Scientist: The target is endoribonuclease YbeY from unclassified candidate division Zixibacteria: MQVNIFSDSDRRIPRKKIRELISLIEEEEEPPDSTINIIFVRDRKIALLNRNYRGKSGVTDVLSFNIDNEPGESNIFGEIYISTDTAARNAAIFKIGFHKEILHLCCHGLLHLLGYDHEKDDDAEIMEARERQYLGGVE

The starting nanobody, numbered sequentially along its chain, is: QLQLVESGGGLVQAGGSLRLSCTASGSVYSQGWFRQGPGKEREFVAYINWYGSSTYYADSVKGRFTISRDNAKNTLYLQMNSLKSEDTAVYYCAAVDEDDLSKVVWGKGTRVTVSS

Predicted complex (target, then binder):
């Protein structure tokens, strides 16, 4: 799995730790041999994407899109958009590390692309346990 | 307007346990507990992210306090064990408003007094 990381933010992104996290997830989940784009944006951009994609209220700090590829074309599995503004505010309010928050959002977004879900309590408990496992692996 | 109401505070003997609750009137994002002791500034106690996958604790409470939530009751908990006199404080619940991630809402607090 190839990982492309793009950023429209002035904030420093823990690119090495992100790649380590994704490698741990890849080893366990065995995703398709494909590309994932992780795009760091500001609040304005992610709010626009959330409205256009979901068409509803309910702001999230991360959006994940699985990509439908034509046969023989680009092999992009999906895209993950993360707001660095939201991550930074959360980190500042609750006295946690900004890079830790970024890693949490990357993990969450990738698990969504892999089909994990937190709509039902049982599904949420499974996803939470997997997130905890992977995030613990990159301490 | 999102409102947070803490409850469960009281007087407890040192070494004892107490569970605080924080019920939200609306949708919340990330949540945490803070406290303010006599003559001190408000300090961080515990945090839980929106997804429940990560928790963080101040060094002074690690191993003694546990943060958790019950989504069905829209309620955040703080289980406090092995209480010490220095844990005496007003405890505040804080949450980020899910409808406006730039907005933090605070409860009015619940008092915990740990007697020797």
């Amino acid at each position: 799995m190839q990982v492309n990381i793009f950023s429209d933010s002035d904030r420093r992104i823990p690119r090495k730790k992100i790649r380590e996290l994704i490698s741990l997830i890849e080893e366990e989940e065995e995703p398709p041999d494909s590309t994932i784009n992780i795009i760091f944006v500001r609040d304005r951009k992610i709010a626009l994407l959330n409205r256009n994609y979901r068409g509803k209220s309910g702001v999230t700090d991360v959006l994940s899109f699985n990509i439908d590829n034509e046969p023989g074309e680009s092999n992009i599995f999906g895209e993950i958009y993360i707001s660095t503004d939201t991550a930074a505010r959360n980190a500042a309010i609750f006295k946690i590390g900004f890079h830790k928050e970024i890693l949490h959002l990357c993990c969450h977004g990738l698990l969504h692309l892999l089909g994990y879900d937190h709509e039902k309590d049982d599904d949420a408990e499974i996803m939470e346990a997997r997130e905890r496992q992977y995030l613990g692996g990159v301490e | 307007q999102l409102q947070l109401v803490e409850s469960g505070g009281g007087l407890v003997q040192a070494g004892g346990s107490l569970r605080l609750s924080c019920t939200a009137s609306g949708s919340v994002y990330s949540q945490g507990w803070f406290r303010q002791g006599p003559g001190k500034e408000r300090e961080f106690v515990a945090y839980i992210n929106w997804y429940g996958s990560s928790t963080y604790y101040a060094d002074s409470v690690k191993g003694r306090f546990t943060i958790s939530r019950d989504n069905a009751k829209n309620t955040l908990y703080l289980q406090m064990n092995s209480l010490k006199s220095e844990d005496t404080a007003v405890y505040y619940c804080a949450a980020v408003d899910e409808d406006d991630l730039s907005k933090v809402v605070w409860g009015k607090g619940t008092r915990v007094t740990v007697s020797s």

All structures and outcomes here are model predictions rather than experimental results.

What does G52S+D99E do to the binder?

Colleague: It ranks worse than the starting design, which remains the parent. Neither has a reliable placement on the target, so no contacts explain the difference.

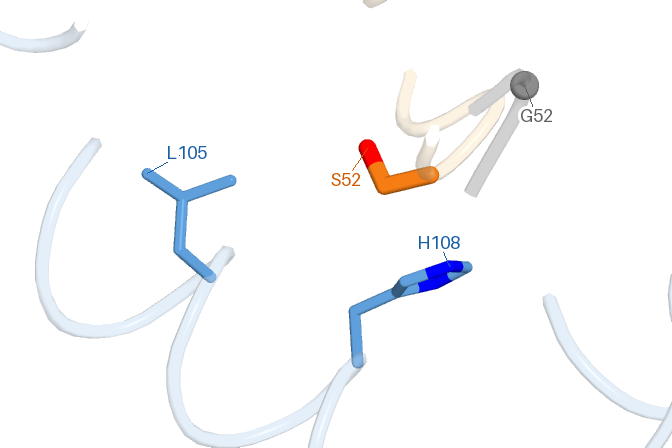
G52S near target L105 and H108, with the old binder laid onto the new pose, the old side chain gray, the new one orange and target residues blue. Dashes in these pictures mark polar contacts in a single prediction; some don't hold up in repeat predictions, and the text doesn't count them.

Scientist: And N49R+D99E?

Colleague: The modelled interface improves, making this the parent. A credible pose appears, with binder R49 forming a salt bridge to target E101 and resting against H104. Binder E99 only grazes target S57, G58 and V59. Arginine's reach and positive charge plausibly anchor the pose, though neither mutation is tested alone.

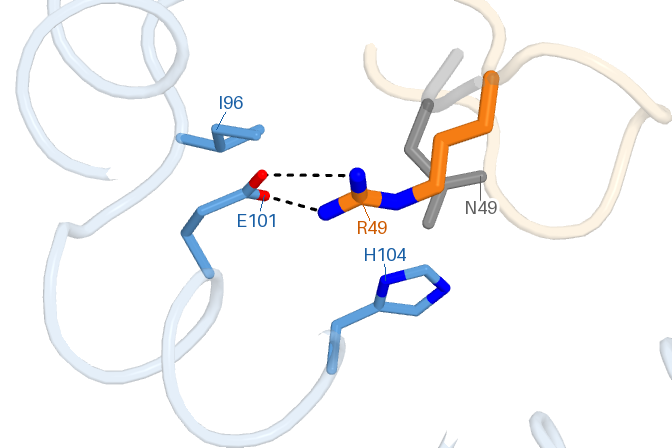
N49R beside target I96, E101 and H104.

Scientist: What about adding Y47F+S53L?

Colleague: That ranks better, and both mutations carry forward. Without its hydroxyl, the binder's ring at 47 trades target I96 for I93 while keeping F94. Position 53 loses steady contact with target E128. Elsewhere, binder Y29 gains a hydrogen bond to target N90, and binder S30 meets target F94, while binder F34, R49 and Y51 each lose a contact. Phenylalanine may suit this hydrophobic patch, but the credit cannot be divided.

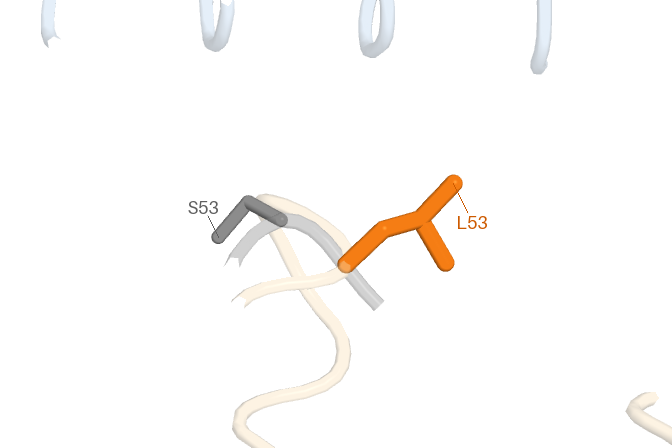
S53L, with the old binder laid onto the new pose and no target residue close enough to draw.

Scientist: How does Y29T+D100V fare?

Colleague: It is far inferior by the score. In the parent, Y29 hydrogen-bonds to target D61 and N90, and binder D100 lies against target G58. The mutant has no dependable pose. Threonine probably lacks tyrosine's reach, and valine removes a polar group beside a target loop; either could be responsible.

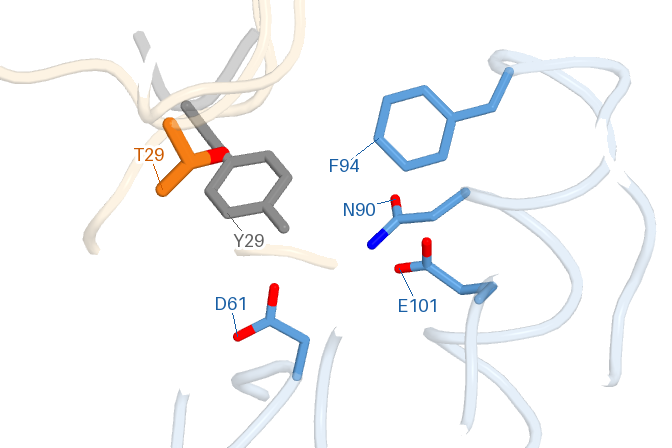
Y29T with target D61, N90, F94 and E101.

Scientist: What happens with S30I alone?

Colleague: It ranks far worse. The binder's small serine sits against target F94, and with isoleucine the complex has no convincing arrangement. A hydrophobic side chain might seem a natural partner for phenylalanine, but this one may not fit the space.

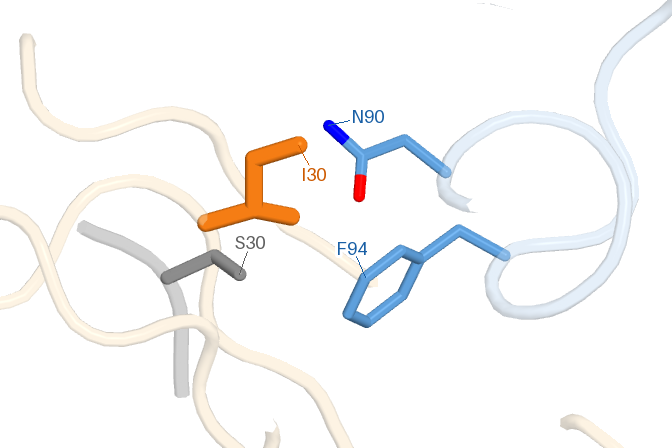
S30I beside target N90 and F94.

Scientist: And R49S+Y51R?

Colleague: That pair is predicted to weaken binding greatly. The parent's R49 touches target F94, pairs with E101 and hydrogen-bonds to H104, while its Y51 just brushes target H118. The mutant cannot be placed reliably. Serine is short and uncharged, and an arginine two positions along apparently cannot stand in.

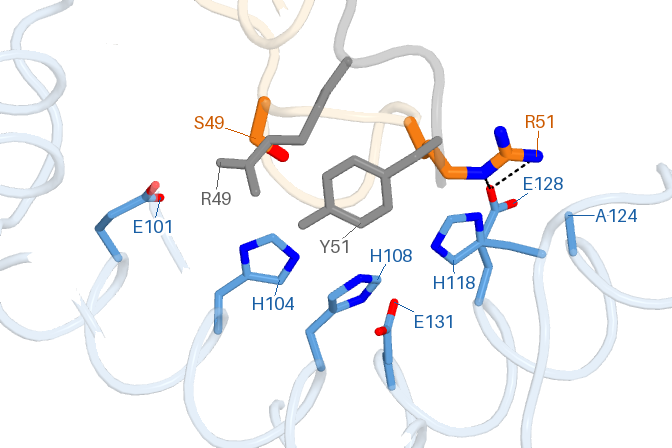
R49S+Y51R among target residues including E101, H104, H118 and E128.

Scientist: What does Y51F+G52N give?

Colleague: The modelled interface deteriorates sharply. Binder Y51 and G52 only skim target H118 and E128, respectively, yet replacing them leaves no trustworthy pose. Such light contacts don't explain that. The tyrosine hydroxyl or glycine's backbone freedom might matter.

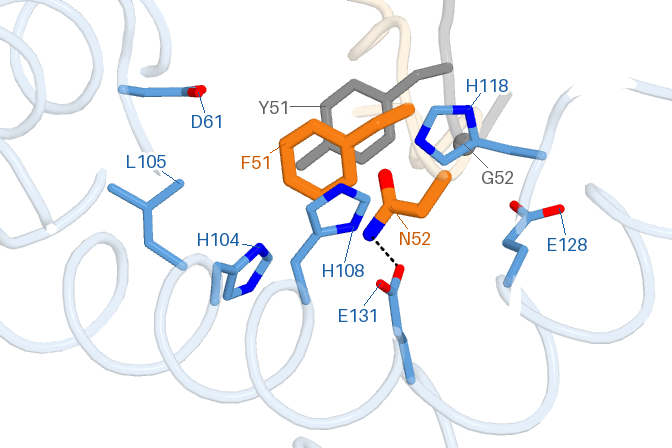
Y51F+G52N among target residues including H104, H108, H118 and E128.

Scientist: How about Q31M?

Colleague: It ranks far better and becomes the parent. Neither glutamine nor methionine here contacts the target steadily, but binder R49 regains its packing against target H104, and binder R69 gains a salt bridge to target D121. The effect looks indirect: methionine may settle the nanobody's own structure and thereby position other side chains.

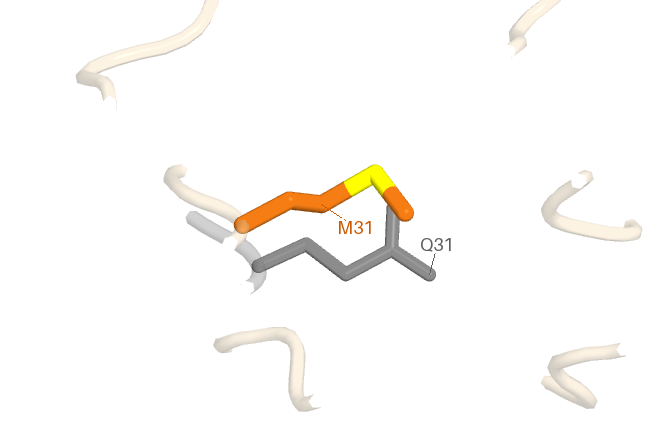
Q31M, with no target residue near enough to draw.

Scientist: What comes of S30A+F47Y?

Colleague: This mutant is far inferior by the score. Alanine at binder position 30 loses serine's contact with target F94. Tyrosine at 47 keeps target F94 but loses I93, and the bridge from binder R69 to target D121 disappears. One hydroxyl is removed and another added around the same patch, and their effects cannot be separated.

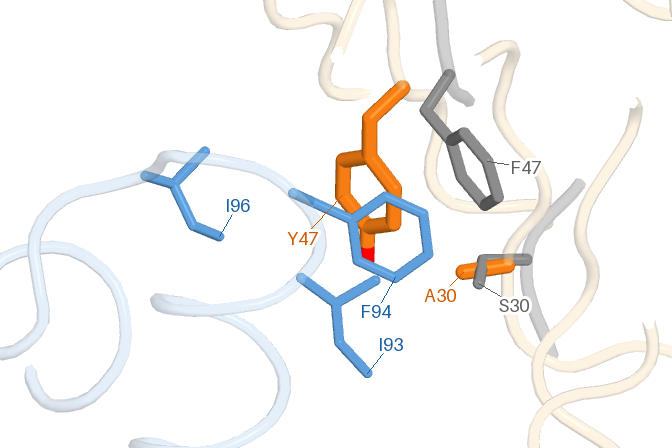
S30A+F47Y with target I93, F94 and I96.

Scientist: And F47M by itself?

Colleague: It ranks worse. Binder F47 spans target I93 and F94, whereas methionine reaches only F94. Both side chains are hydrophobic, so the broad, rigid ring probably covers this helical surface better than a flexible chain.

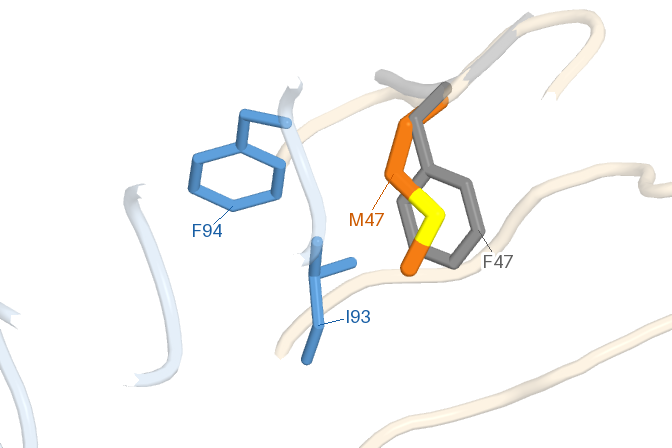
F47M beside target I93 and F94.

Scientist: What does S30I do now that the parent carries M31?

Colleague: Again the modelled interface deteriorates greatly. This time a pose survives, with I30 against target F94 and new packing from binder V96 to target F94 and binder L101 to target V59. However, binder Y29 loses its hydrogen bond to target N90, while binder F47 and R49 come away from target I93 and F94, respectively. The extra bulk seems to disturb its neighbours.

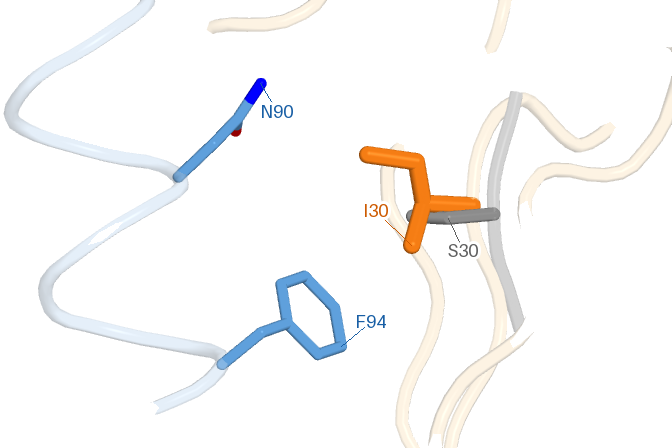
S30I with target N90 and F94.

Scientist: What about Y51S+L53N?

Colleague: Binding is predicted to weaken. In the current parent, Y51 rests on target H118, and binder L53 on target E128. Serine and asparagine scarcely reach those partners, and binder R69 loses its bridge to target D121. These polar replacements probably offer too little packing surface.

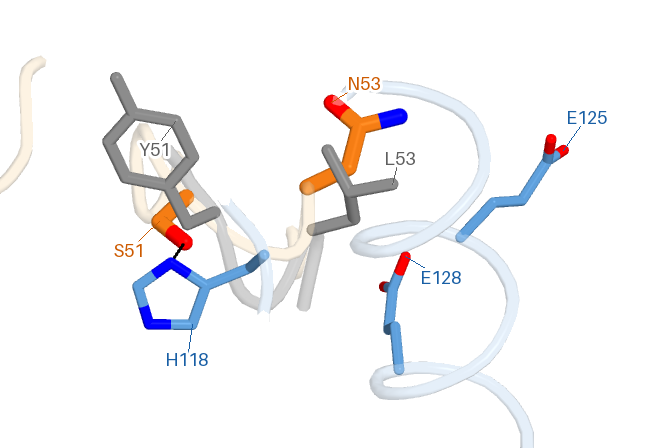
Y51S+L53N near target H118, E125 and E128.

Scientist: How does Y51R+V96E compare?

Colleague: It is inferior to the parent by the score. Binder R51 hydrogen-bonds to the backbone of target H118 and E119. Binder E96 bonds to target N90, where valine only brushed I93. The pose shifts, adding contacts that include a salt bridge from binder R49 to target D61, but binder Y29, S30 and F47 lose their respective links to target N90, F94 and I93. The new interactions apparently don't repay those losses.

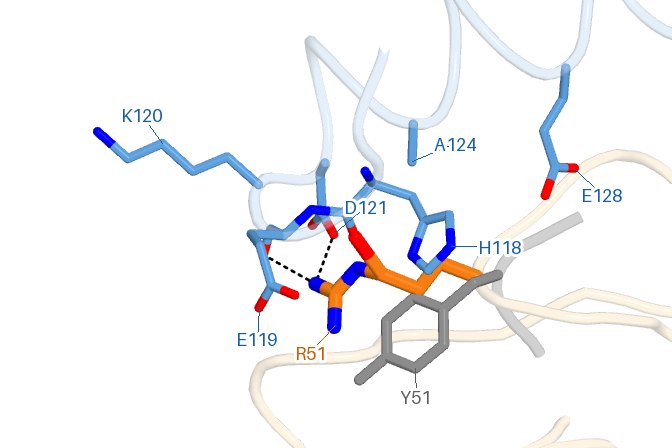
Y51R near target residues including H118, E119 and D121.

Scientist: And R49G+L101V?

Colleague: It ranks far worse. The parent's R49 holds target F94, E101 and H104. Its L101 nestles against target T60, D61 and T86 and makes a backbone-to-backbone hydrogen bond with V59. With one side chain removed and the other shortened, no reliable pose remains, and either change might suffice.

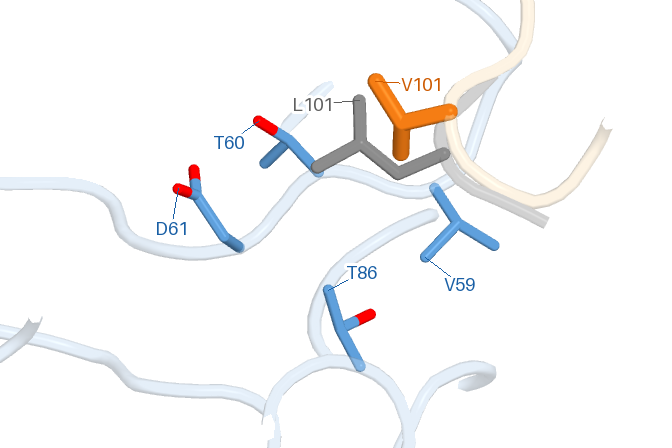
L101V with target V59, T60, D61 and T86, the mutant laid onto the earlier design's pose.

Scientist: What is the effect of S102E?

Colleague: It is predicted to weaken binding substantially. Binder S102 only grazes target V59 and R89. Glutamate could in principle pair with that arginine, yet the mutant has no convincing placement. Added size or charge may disturb the binder's already acidic loop, but the contacts don't settle the cause.

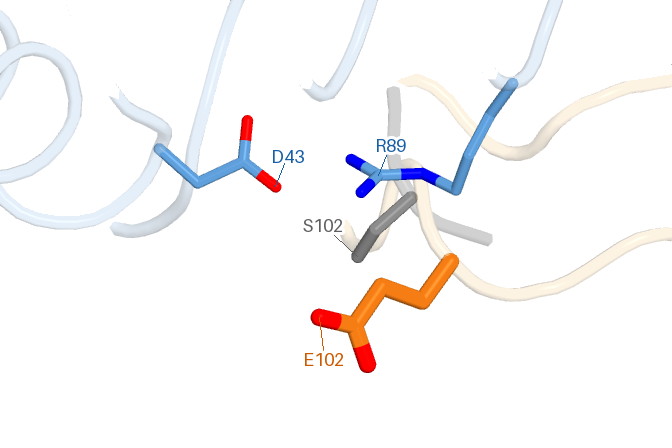
S102E with target D43 and R89.

Scientist: What about L101V on its own?

Colleague: The modelled interface deteriorates severely. Even with binder R49 intact, the pose becomes uncertain. Valine is shorter than leucine and branches next to the backbone, so it may underfill the space by target T60, D61 and T86, or strain the backbone bond to target V59.

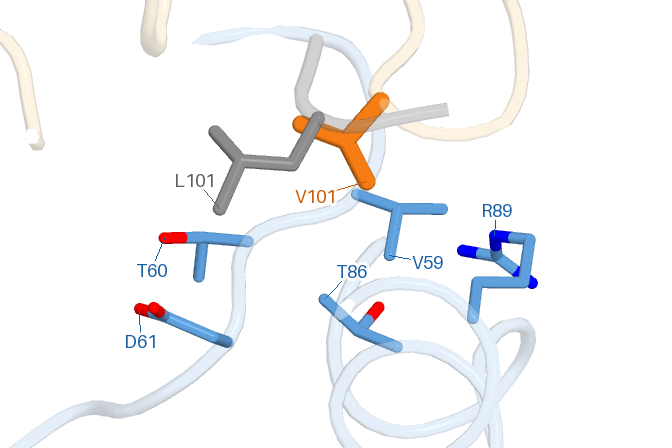
L101V beside target V59, T60, D61, T86 and R89.

Scientist: And R49N+L53S?

Colleague: That ranks far worse, so the parent stands. No dependable pose remains once binder R49, the partner of target E101 and H104, and binder L53, the partner of target E128, are replaced. Asparagine lacks arginine's charge and length. Every mutant that removes R49 loses its pose, suggesting an anchoring role, although each carries a second mutation.

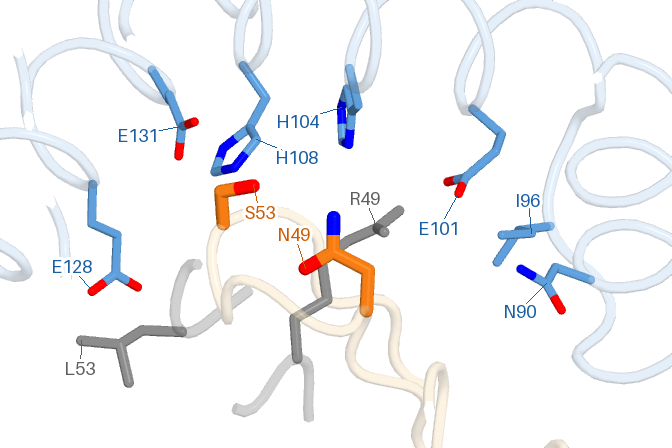
R49N+L53S among target residues including E101, H104 and E128.

Scientist: Which design is best overall?

Colleague: The one carrying Q31M+Y47F+N49R+S53L+D99E. It ranks far better than the start, and its predicted interface is moderately confident. Its sequence is: QLQLVESGGGLVQAGGSLRLSCTASGSVYSMGWFRQGPGKEREFVAFIRWYGLSTYYADSVKGRFTISRDNAKNTLYLQMNSLKSEDTAVYYCAAVDEEDLSKVVWGKGTRVTVSS

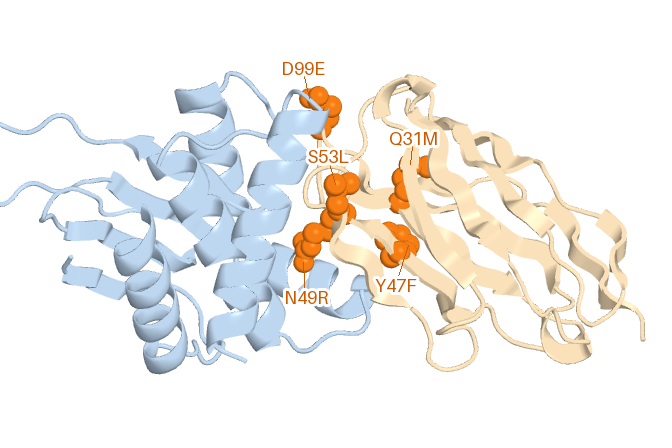
The whole final complex, with the target pale blue, the binder pale orange and side chains that differ from the start as orange spheres.

Scientist: What does this target want from a binder?

Colleague: The predictions favor aromatic cover for the target's stretch from I93 to I96, supplied by binder F44, F47 and Y56, with serine at binder position 30 beside target F94. They favor a long, positive side chain at 49 for target E101 and H104, tyrosine at 29 for target D61 and N90, and leucine at 101 against target T60, D61 and T86. Binder D100 and L101 also hydrogen-bond to the backbone of target V59.

Further support comes from binder Y51 and L53 against target H118 and E128, and from binder R69 and N71 at target D121. Methionine at binder position 31 appears to help indirectly.

The predictions disfavor isoleucine at 30, methionine at 47, valine at 101 and glutamate at 102. With less certainty, since those mutations come in pairs, they also argue against shortening binder Y29 or R49, or gaining polar contacts at the expense of those with target N90, I93 and F94.